The target was the archaeal large ribosomal subunit protein eL20: MGVKGDKMKVYRIAGLYSPKGKKWYKFSKDVVADDESAAIEKVYSIIGSKYGIKRRLVDIKAIQEIKPEESNDPMVKYLTSGGNE

The starting antibody Fv, with its heavy chain (HC) and light chain (LC) each numbered sequentially, was: VH: EVQLQESGPSLVKPSQTLSLTCSVTGDSVTEFRWSWIRKFPGNKLEYMGYIKGDGSTDYHPSLKSRISITRDTSKNQYYLQLNSVTTEDTATYYCARLTDGYWGQGTSVTVSS VL: DIVLTQSPATLSVTPGDSVSLSCRASQSVGILLHWYQQKSHESPRLLIKYATSRMSGIPSRFSGSGSGTDFTLSINSVETEDFGMYFCQQSTFSSTTFGGGTKLEIK

Predicted starting complex, target first:
């Protein structure tokens, strides 16, 4: 990593996904990432491994940087607290 | 690899219904979202709407009163109907799967008396 | 709708020149901004997704930058095959919209 600033950024990503290609469902996911592009790739990876679906069945519609304390995601809380909790 | 191809009449009279077909190969119209987009003279592109894999639709609000997108799963085709056309509907019409950027080559439609 | 304003409307250049095409959004789209190329009588071709991510098979002379409201498509050393129209597209929850295009033409 080695990025100046040392701060962890949290992104809230929302959009649509279709596990079977037919009906489309909303999602919202908070991830820790260095930038927006990295956050998008993490969301594709998370949704892909959970549902086994391809990127063309995920449509990202919003991305917003948020403060770590605004997230209730357990992994975000763990990573932004230094991994000691 | 997915391929999309538009077909339909090149000339439609005002007040009539424009009807176009998109033939899809390589993937099923029962999956994904399948869009119609048009390009006006002067190169302005306008999103019109899409049909989802389950047959439900989403339309741009400006066209909602005149547009219908349907499909025939046995032919692997989806369709555009645009009612009550005027000369301002003259455009090149494209079918597309916008999520990953696959488009047909377009079909030119002129609305004229 | 989110309005995308592209400038300039026309760029006249000699092969080998480097150029930058601008796309400005009426409100923030984050990095949900994409670039297409369209040559005469061809379908649009997706070049760059999410502001900076070059699609497979797209030459490295194409690059994108920007976030929020201001975006740039750069072409380093324009080749003769690059002449044509270039459009930006946004894909937020607002209905997708496209820019008015920049025509890249031979001087």
């Amino acid at each position: 990593m080695g990025v100046k600033g040392d701060k962890m950024k949290v992104y809230r990503i929302a959009g649509l996904y279709s596990p079977k290609g037919k009906k489309w469902y909303k999602f919202s996911k908070d991830v820790v990432a260095d930038d927006e592009s990295a956050a998008i790739e993490k969301v594709y990876s998370i949704i892909g491994s959970k549902y086994g679906i391809k990127r063309r069945l995920v449509d990202i519609k919003a991305i917003q940087e948020i403060k770590p304390e605004e997230s209730n995601d357990p992994m975000v809380k763990y990573l932004t607290s230094g991994g000691n909790e | 690899e997915v391929q999309l191809q538009e077909s339909g009449p090149s000339l439609v009279k005002p007040s009539q219904t424009l009807s176009l077909t998109c033939s899809v190969t390589g993937d099923s119209v029962t999956e994904f979202r399948w869009s119609w987009i048009r390009k006006f003279p002067g190169n302005k592109l306008e999103y019109m709407g899409y049909i989802k894999g389950d047959g439900s639709t989403d339309y741009h609000p400006s066209l909602k009163s005149r547009i219908s997108i349907t499909r025939d799963t046995s032919k692997n085709q989806y369709y555009l109907q645009l009612n009550s056309v005027t000369t301002e509907d003259t455009a090149t019409y494209y079918c597309a799967r916008l999520t990953d950027g696959y488009w047909g080559q377009g079909t030119s439609v002129t609305v004229s008396s | 709708d989110i309005v995308l304003t592209q400038s300039p409307a026309t760029l006249s250049v000699t092969p080998g020149d480097s150029v930058s095409l601008s796309c400005r959004a009426s409100q923030s789209v984050g990095i949900l901004l994409h670039w297409y190329q369209q040559k005469s009588h061809e379908s649009p071709r997706l070049l760059i997704k999410y502001a900076t991510s070059r699609m497979s098979g797209i030459p490295s002379r194409f690059s994108g930058s920007g976030s929020g409201t201001d975006f740039t498509l750069s072409i380093n050393s324009v080749e003769t095959e690059d002449f044509g129209m270039y459009f930006c597209q946004q894909s937020t929850f607002s209905s997708t919209t496209f820019g008015g295009g920049t025509k890249l033409e031979i001087k």

All structures and effects on binding described here came from a structure prediction model and are plausible estimates, not measurements.

## Mutant 1: LC L32D

The change LC L32D was predicted to weaken binding greatly. In the parent, this CDR-L1 leucine lay against target strand residues I60, K61, A62 and I63. The mutant could not be placed reliably, so its contacts were unknown, but a charged carboxylate probably suited this largely nonpolar patch poorly. Leucine was kept.

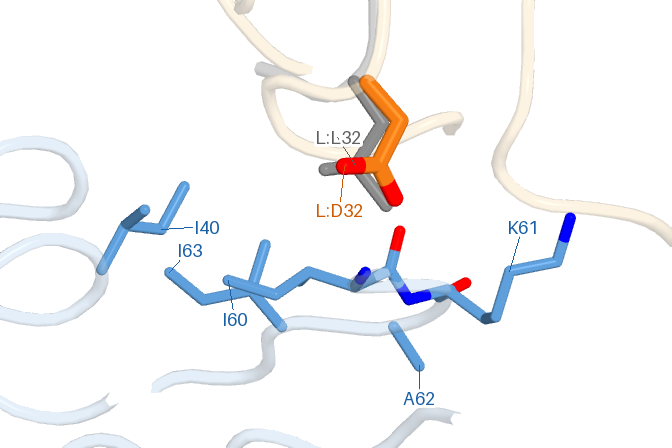
LC L32D laid onto the parent's pose, with the old side chain in gray, the new one in orange, and target I40 and I60 to I63 in blue. Throughout, dashed lines are the polar contacts of just the one model drawn; only those that persist from model to model count as bonds in the text.

## Mutant 2: LC G30S

With LC G30S, the modelled interaction became stronger. The glycine had only grazed target E36 and I63, and the serine only grazed I63, but neighboring LC I31 gained packing against target I63. Serine is less flexible than glycine, so it may have helped by settling CDR-L1. This mutant became the parent.

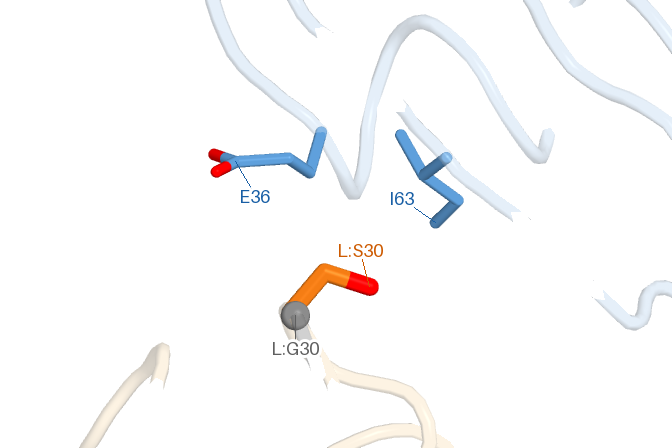
LC G30S beside target E36 and I63.

## Mutant 3: LC F93M

The LC F93M mutant was predicted to bind far worse. In CDR-L3, the phenylalanine had covered target A14, G15, K61 and A62. Methionine kept the backbone hydrogen bond with K61 but packed against that residue alone, and the HC T30 backbone lost its bond to target K22. A broad, rigid ring apparently spanned the two strands better than a flexible chain, and it was retained.

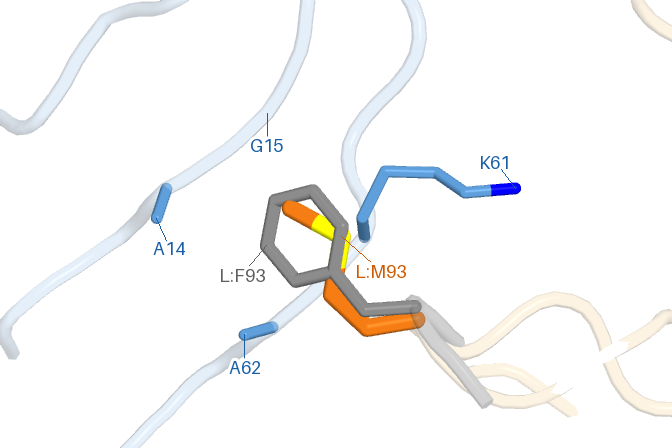
LC F93M with target A14, G15, K61 and A62.

## Mutant 4: HC R97W, LC S91Q, LC T92D

Together, HC R97W, LC S91Q and LC T92D left predicted binding about the same. Tryptophan replaced a like charge near target R56 with packing, and HC D27 gained a salt bridge to that arginine. LC Q91 hydrogen-bonded to target D59, while the backbone bond to target K61 passed from LC position 91 to 92. Lost packing against target A62 and I63 may have offset the gains. The parent stood.

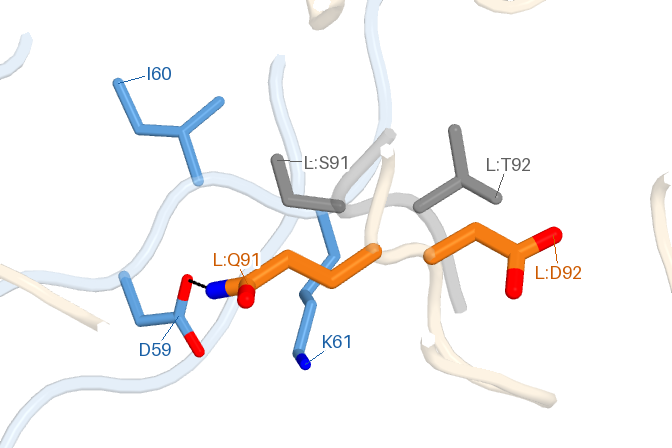
LC S91Q and T92D near target D59, I60 and K61.

## Mutant 5: HC E31T, F32G, R33M

The CDR-H1 changes HC E31T, F32G and R33M were predicted to strengthen binding. HC T31 and G32 preserved the loop's packing and backbone bond with target G21, although the ring's contacts with target R56 and L57 disappeared. HC M33 still touched target W24 but gave up the salt bridge to D59.

Meanwhile, target R56 gained a salt bridge from HC D27, packing from HC R97 and a hydrogen bond to its backbone from HC T99. Removing the ring may have let these residues close around it, though no change was tested alone. All three were carried forward.

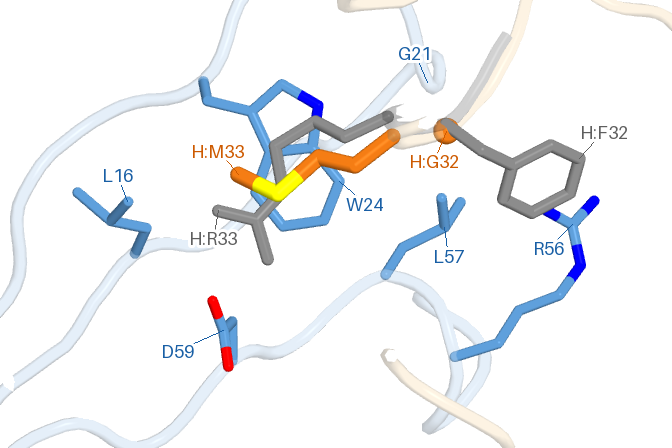
HC F32G and R33M with target G21, W24, R56, L57 and D59.

## Mutant 6: HC G53N, HC D100E, LC F93K

Combining HC G53N, HC D100E and LC F93K made the modelled interaction much weaker. HC N53 formed hydrogen bonds to target S18, G21, K22 and W24, but the backbone pairings of HC G32 with target G21 and HC D54 with target K22 were lost. HC E100 lay against target R56 as before, while LC K93 lost the ring's packing. The new bonds apparently could not repay these losses, and the mutant was dropped.

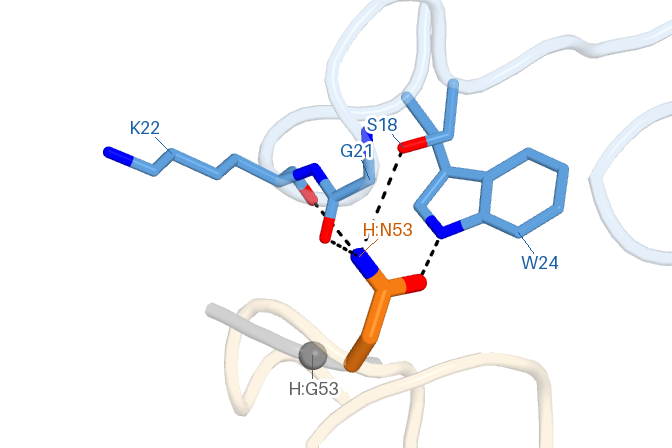
HC G53N among target S18, G21, K22 and W24.

## Mutant 7: HC T31I, LC I31V, LC T92S

A mutant carrying HC T31I, LC I31V and LC T92S was predicted to bind worse. HC I31 added a contact with target L57, and LC S92 kept the backbone bond to target K61. However, LC I31 had reached target E36, S37, I40 and I63, whereas the shorter valine reached only E36. That loss was a likely cause, alongside LC F93 leaving target A14. None of the changes was kept.

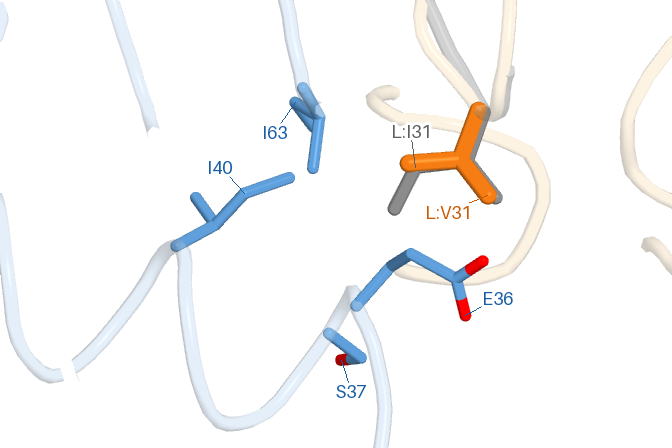
LC I31V with target E36, S37, I40 and I63.

## Mutant 8: HC T30S, HC R97D, LC Y50L

With HC T30S, HC R97D and LC Y50L, predicted binding weakened. HC S30 lost the hydrogen bonds to target K22, and HC D97 made no lasting contact, despite a charge complementary to target R56. In CDR-L2, leucine still touched target I40 but lacked the tyrosine's packing and hydrogen bond with target Y44. Any of these losses could have contributed, and the parent was retained.

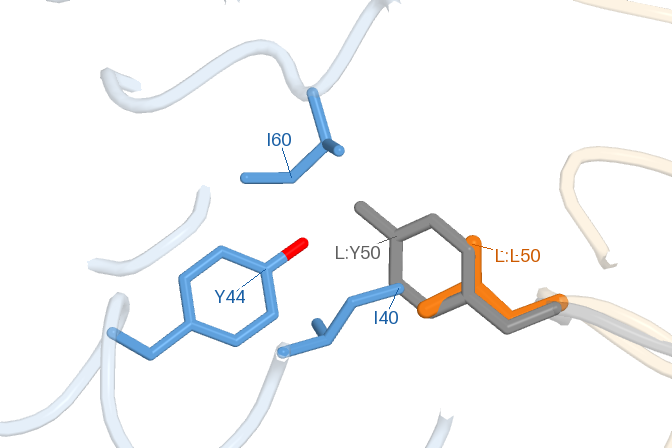
LC Y50L beside target I40, Y44 and I60.

## Mutant 9: HC D27G, LC L32N, LC S91R

The changes HC D27G, LC L32N and LC S91R weakened the modelled interaction. Glycine removed the salt bridge to target R56, while LC R91 formed one with target D59. LC N32 traded the leucine's packing for hydrogen bonds to the backbone of target I60 and K61, and LC T92 and F93 lost their bonds to K61. As in mutant 1, a polar residue seemed a poor substitute for this leucine, though here its effect was not isolated. The set was discarded.

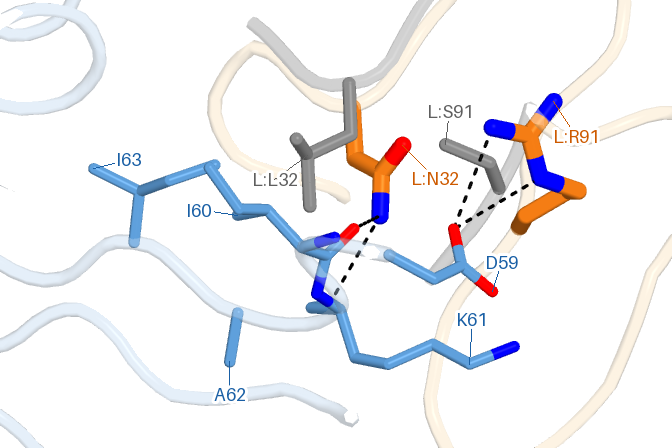
LC L32N and S91R along target D59 to I63.

## Mutant 10: HC T99S

HC T99S made little difference to predicted binding. In CDR-H3, serine still lay against target R56 but lost the hydrogen bond to its backbone and the packing against target D59. Those contacts presumably contributed little overall. Threonine stayed in the parent.

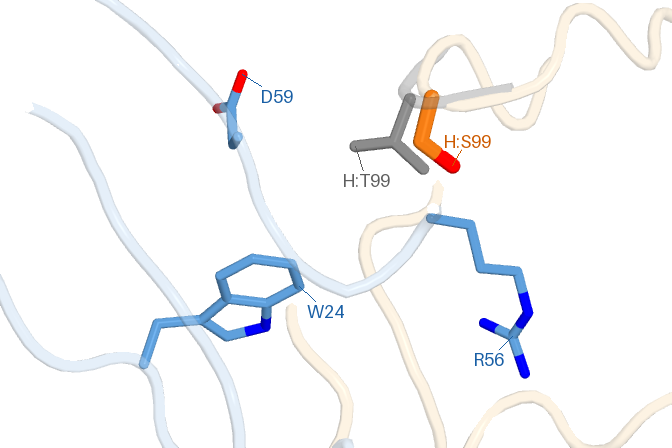
HC T99S with target W24, R56 and D59.

## Mutant 11: HC T30D

The HC T30D mutant was predicted to bind about as well as the parent. Aspartate kept the backbone bond to target K22 and replaced the side-chain hydrogen bond with a salt bridge, while HC R97 lost its packing against target R56. Pairing charges requires shedding water, which may have cancelled the benefit. The change was not adopted.

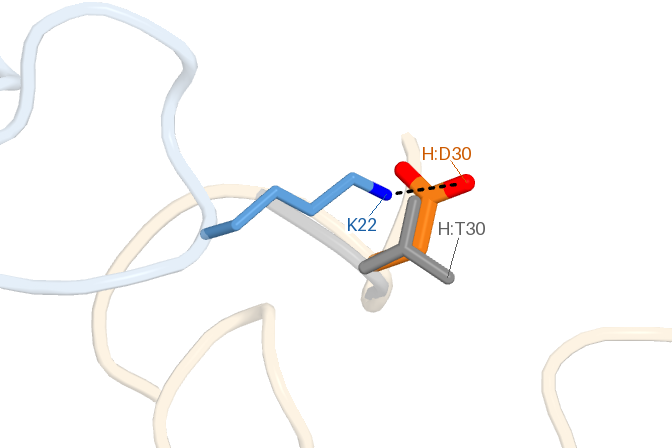
HC T30D next to target K22.

## Mutant 12: HC M33V, HC D54Y, LC T92R

Introducing HC M33V, HC D54Y and LC T92R was predicted to weaken binding severely. In the parent, HC M33 had touched target W24, while HC D54 and LC T92 had made backbone bonds to target K22 and K61, respectively. No dependable arrangement emerged for the mutant, so contacts could not explain the result. The parent was unchanged.

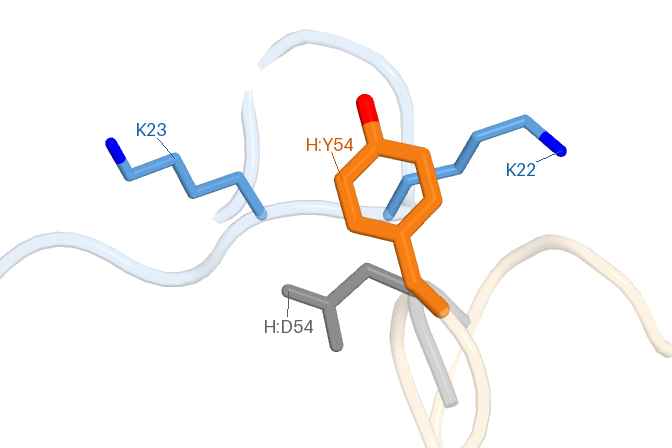
HC D54Y with target K22 and K23.

## Mutant 13: HC M33K, K52L, T99L

With HC M33K, K52L and T99L, the antibody was predicted to bind better. HC K33 kept contact with target W24 and restored the salt bridge to D59, despite the like charge of target K61 nearby. HC L52 still lay against W24, and HC L99 gave up a hydrogen bond but spanned target W24, R56 and D59. A more nonpolar setting for the tryptophan, together with the charge pair, plausibly outweighed the loss of the LC S91 bond to target K61. This mutant became the parent.

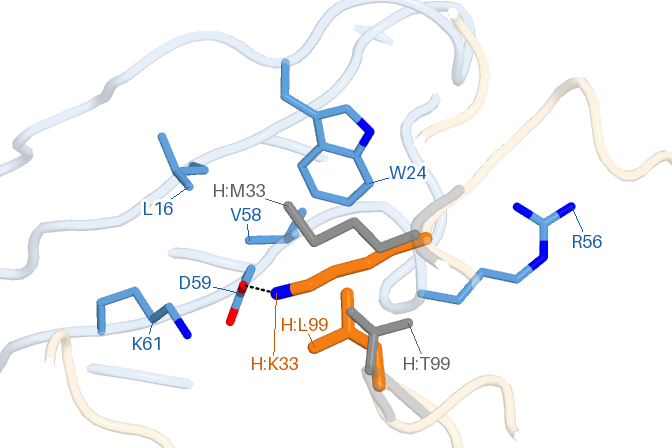
HC T99L and M33K with target W24, R56, D59 and K61.

## Mutant 14: HC G32F, LC I31M, LC T92N

After the changes HC G32F, LC I31M and LC T92N, the modelled interaction was far weaker. The restored phenylalanine again touched target R56 and L57, while HC D27 lost its salt bridge and HC K33 its packing against target W24. LC M31, like valine before it, reached only target E36, and LC N92 remained at the fringe of target K61. The first two changes seemed the likelier causes, and none was kept.

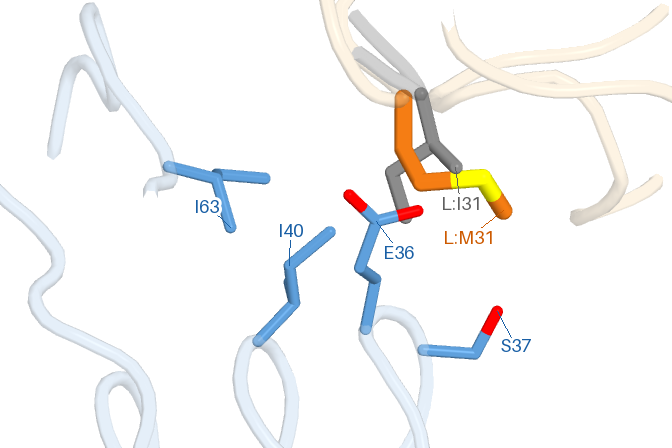
LC I31M near target E36, S37, I40 and I63.

## Mutant 15: HC K33V, HC L52P, LC Y50I

The combination of HC K33V, HC L52P and LC Y50I was predicted to bind much worse. Valine touched target W24 but could not pair with D59, and proline only brushed W24. LC I50, like the earlier leucine, kept target I40 but lost Y44. HC T30 also lost its bonds to target K22, so the damage was probably spread over several sites. The parent was kept.

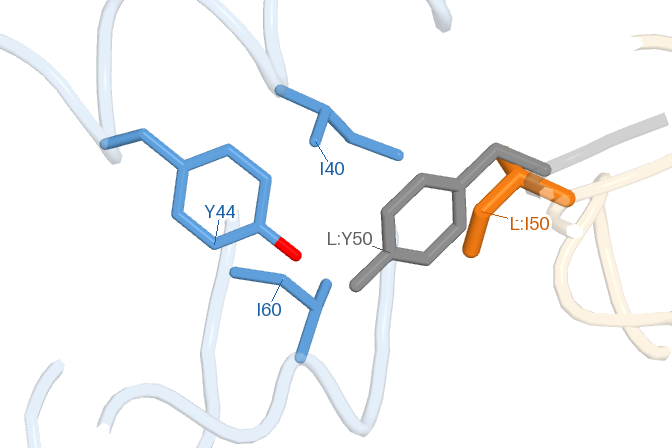
LC Y50I with target I40, Y44 and I60.

## What the predictions favored

The best design was mutant 13, which differed from the start by LC G30S and HC E31T, F32G, R33K, K52L and T99L. Its interface was modelled with confidence, and it was predicted to bind far better than the starting antibody.

Its sequence was: VH: EVQLQESGPSLVKPSQTLSLTCSVTGDSVTTGKWSWIRKFPGNKLEYMGYILGDGSTDYHPSLKSRISITRDTSKNQYYLQLNSVTTEDTATYYCARLLDGYWGQGTSVTVSS VL: DIVLTQSPATLSVTPGDSVSLSCRASQSVSILLHWYQQKSHESPRLLIKYATSRMSGIPSRFSGSGSGTDFTLSINSVETEDFGMYFCQQSTFSSTTFGGGTKLEIK

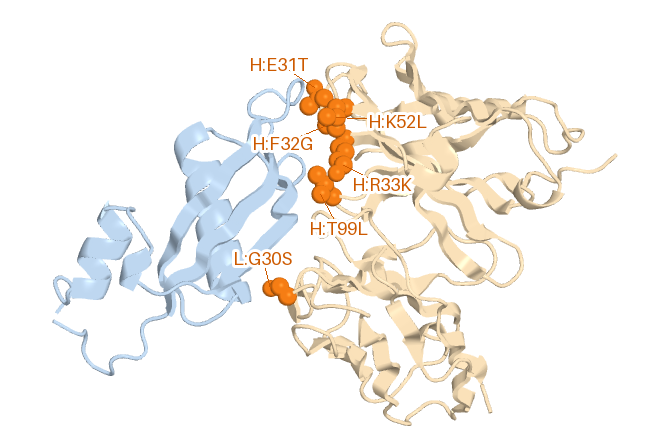
The final complex, with the target in pale blue, the antibody in pale orange and the side chains that differ from the start as orange spheres.

On the light chain, the predictions favored well-fitted nonpolar side chains against the target's helix and strands: isoleucine at LC 31, leucine at LC 32, phenylalanine at LC 93 and tyrosine at LC 50, which also hydrogen-bonded to target Y44. Single changes supported LC L32, F93 and the peripheral S30, whereas the evidence for LC I31 and Y50 came from combinations.

On the heavy chain, also judging from combinations, they favored glycine at HC 32 with HC D27 paired to target R56, lysine at HC 33 paired to target D59, and leucines at HC 52 and 99 against target W24. Backbone bonds from HC 30, 32 and 54 held the target loop at G21 and K22. The predictions argued against disturbing those bonds, replacing the light chain's contacting aromatic rings, or trading its nonpolar packing for charges and extra hydrogen bonds.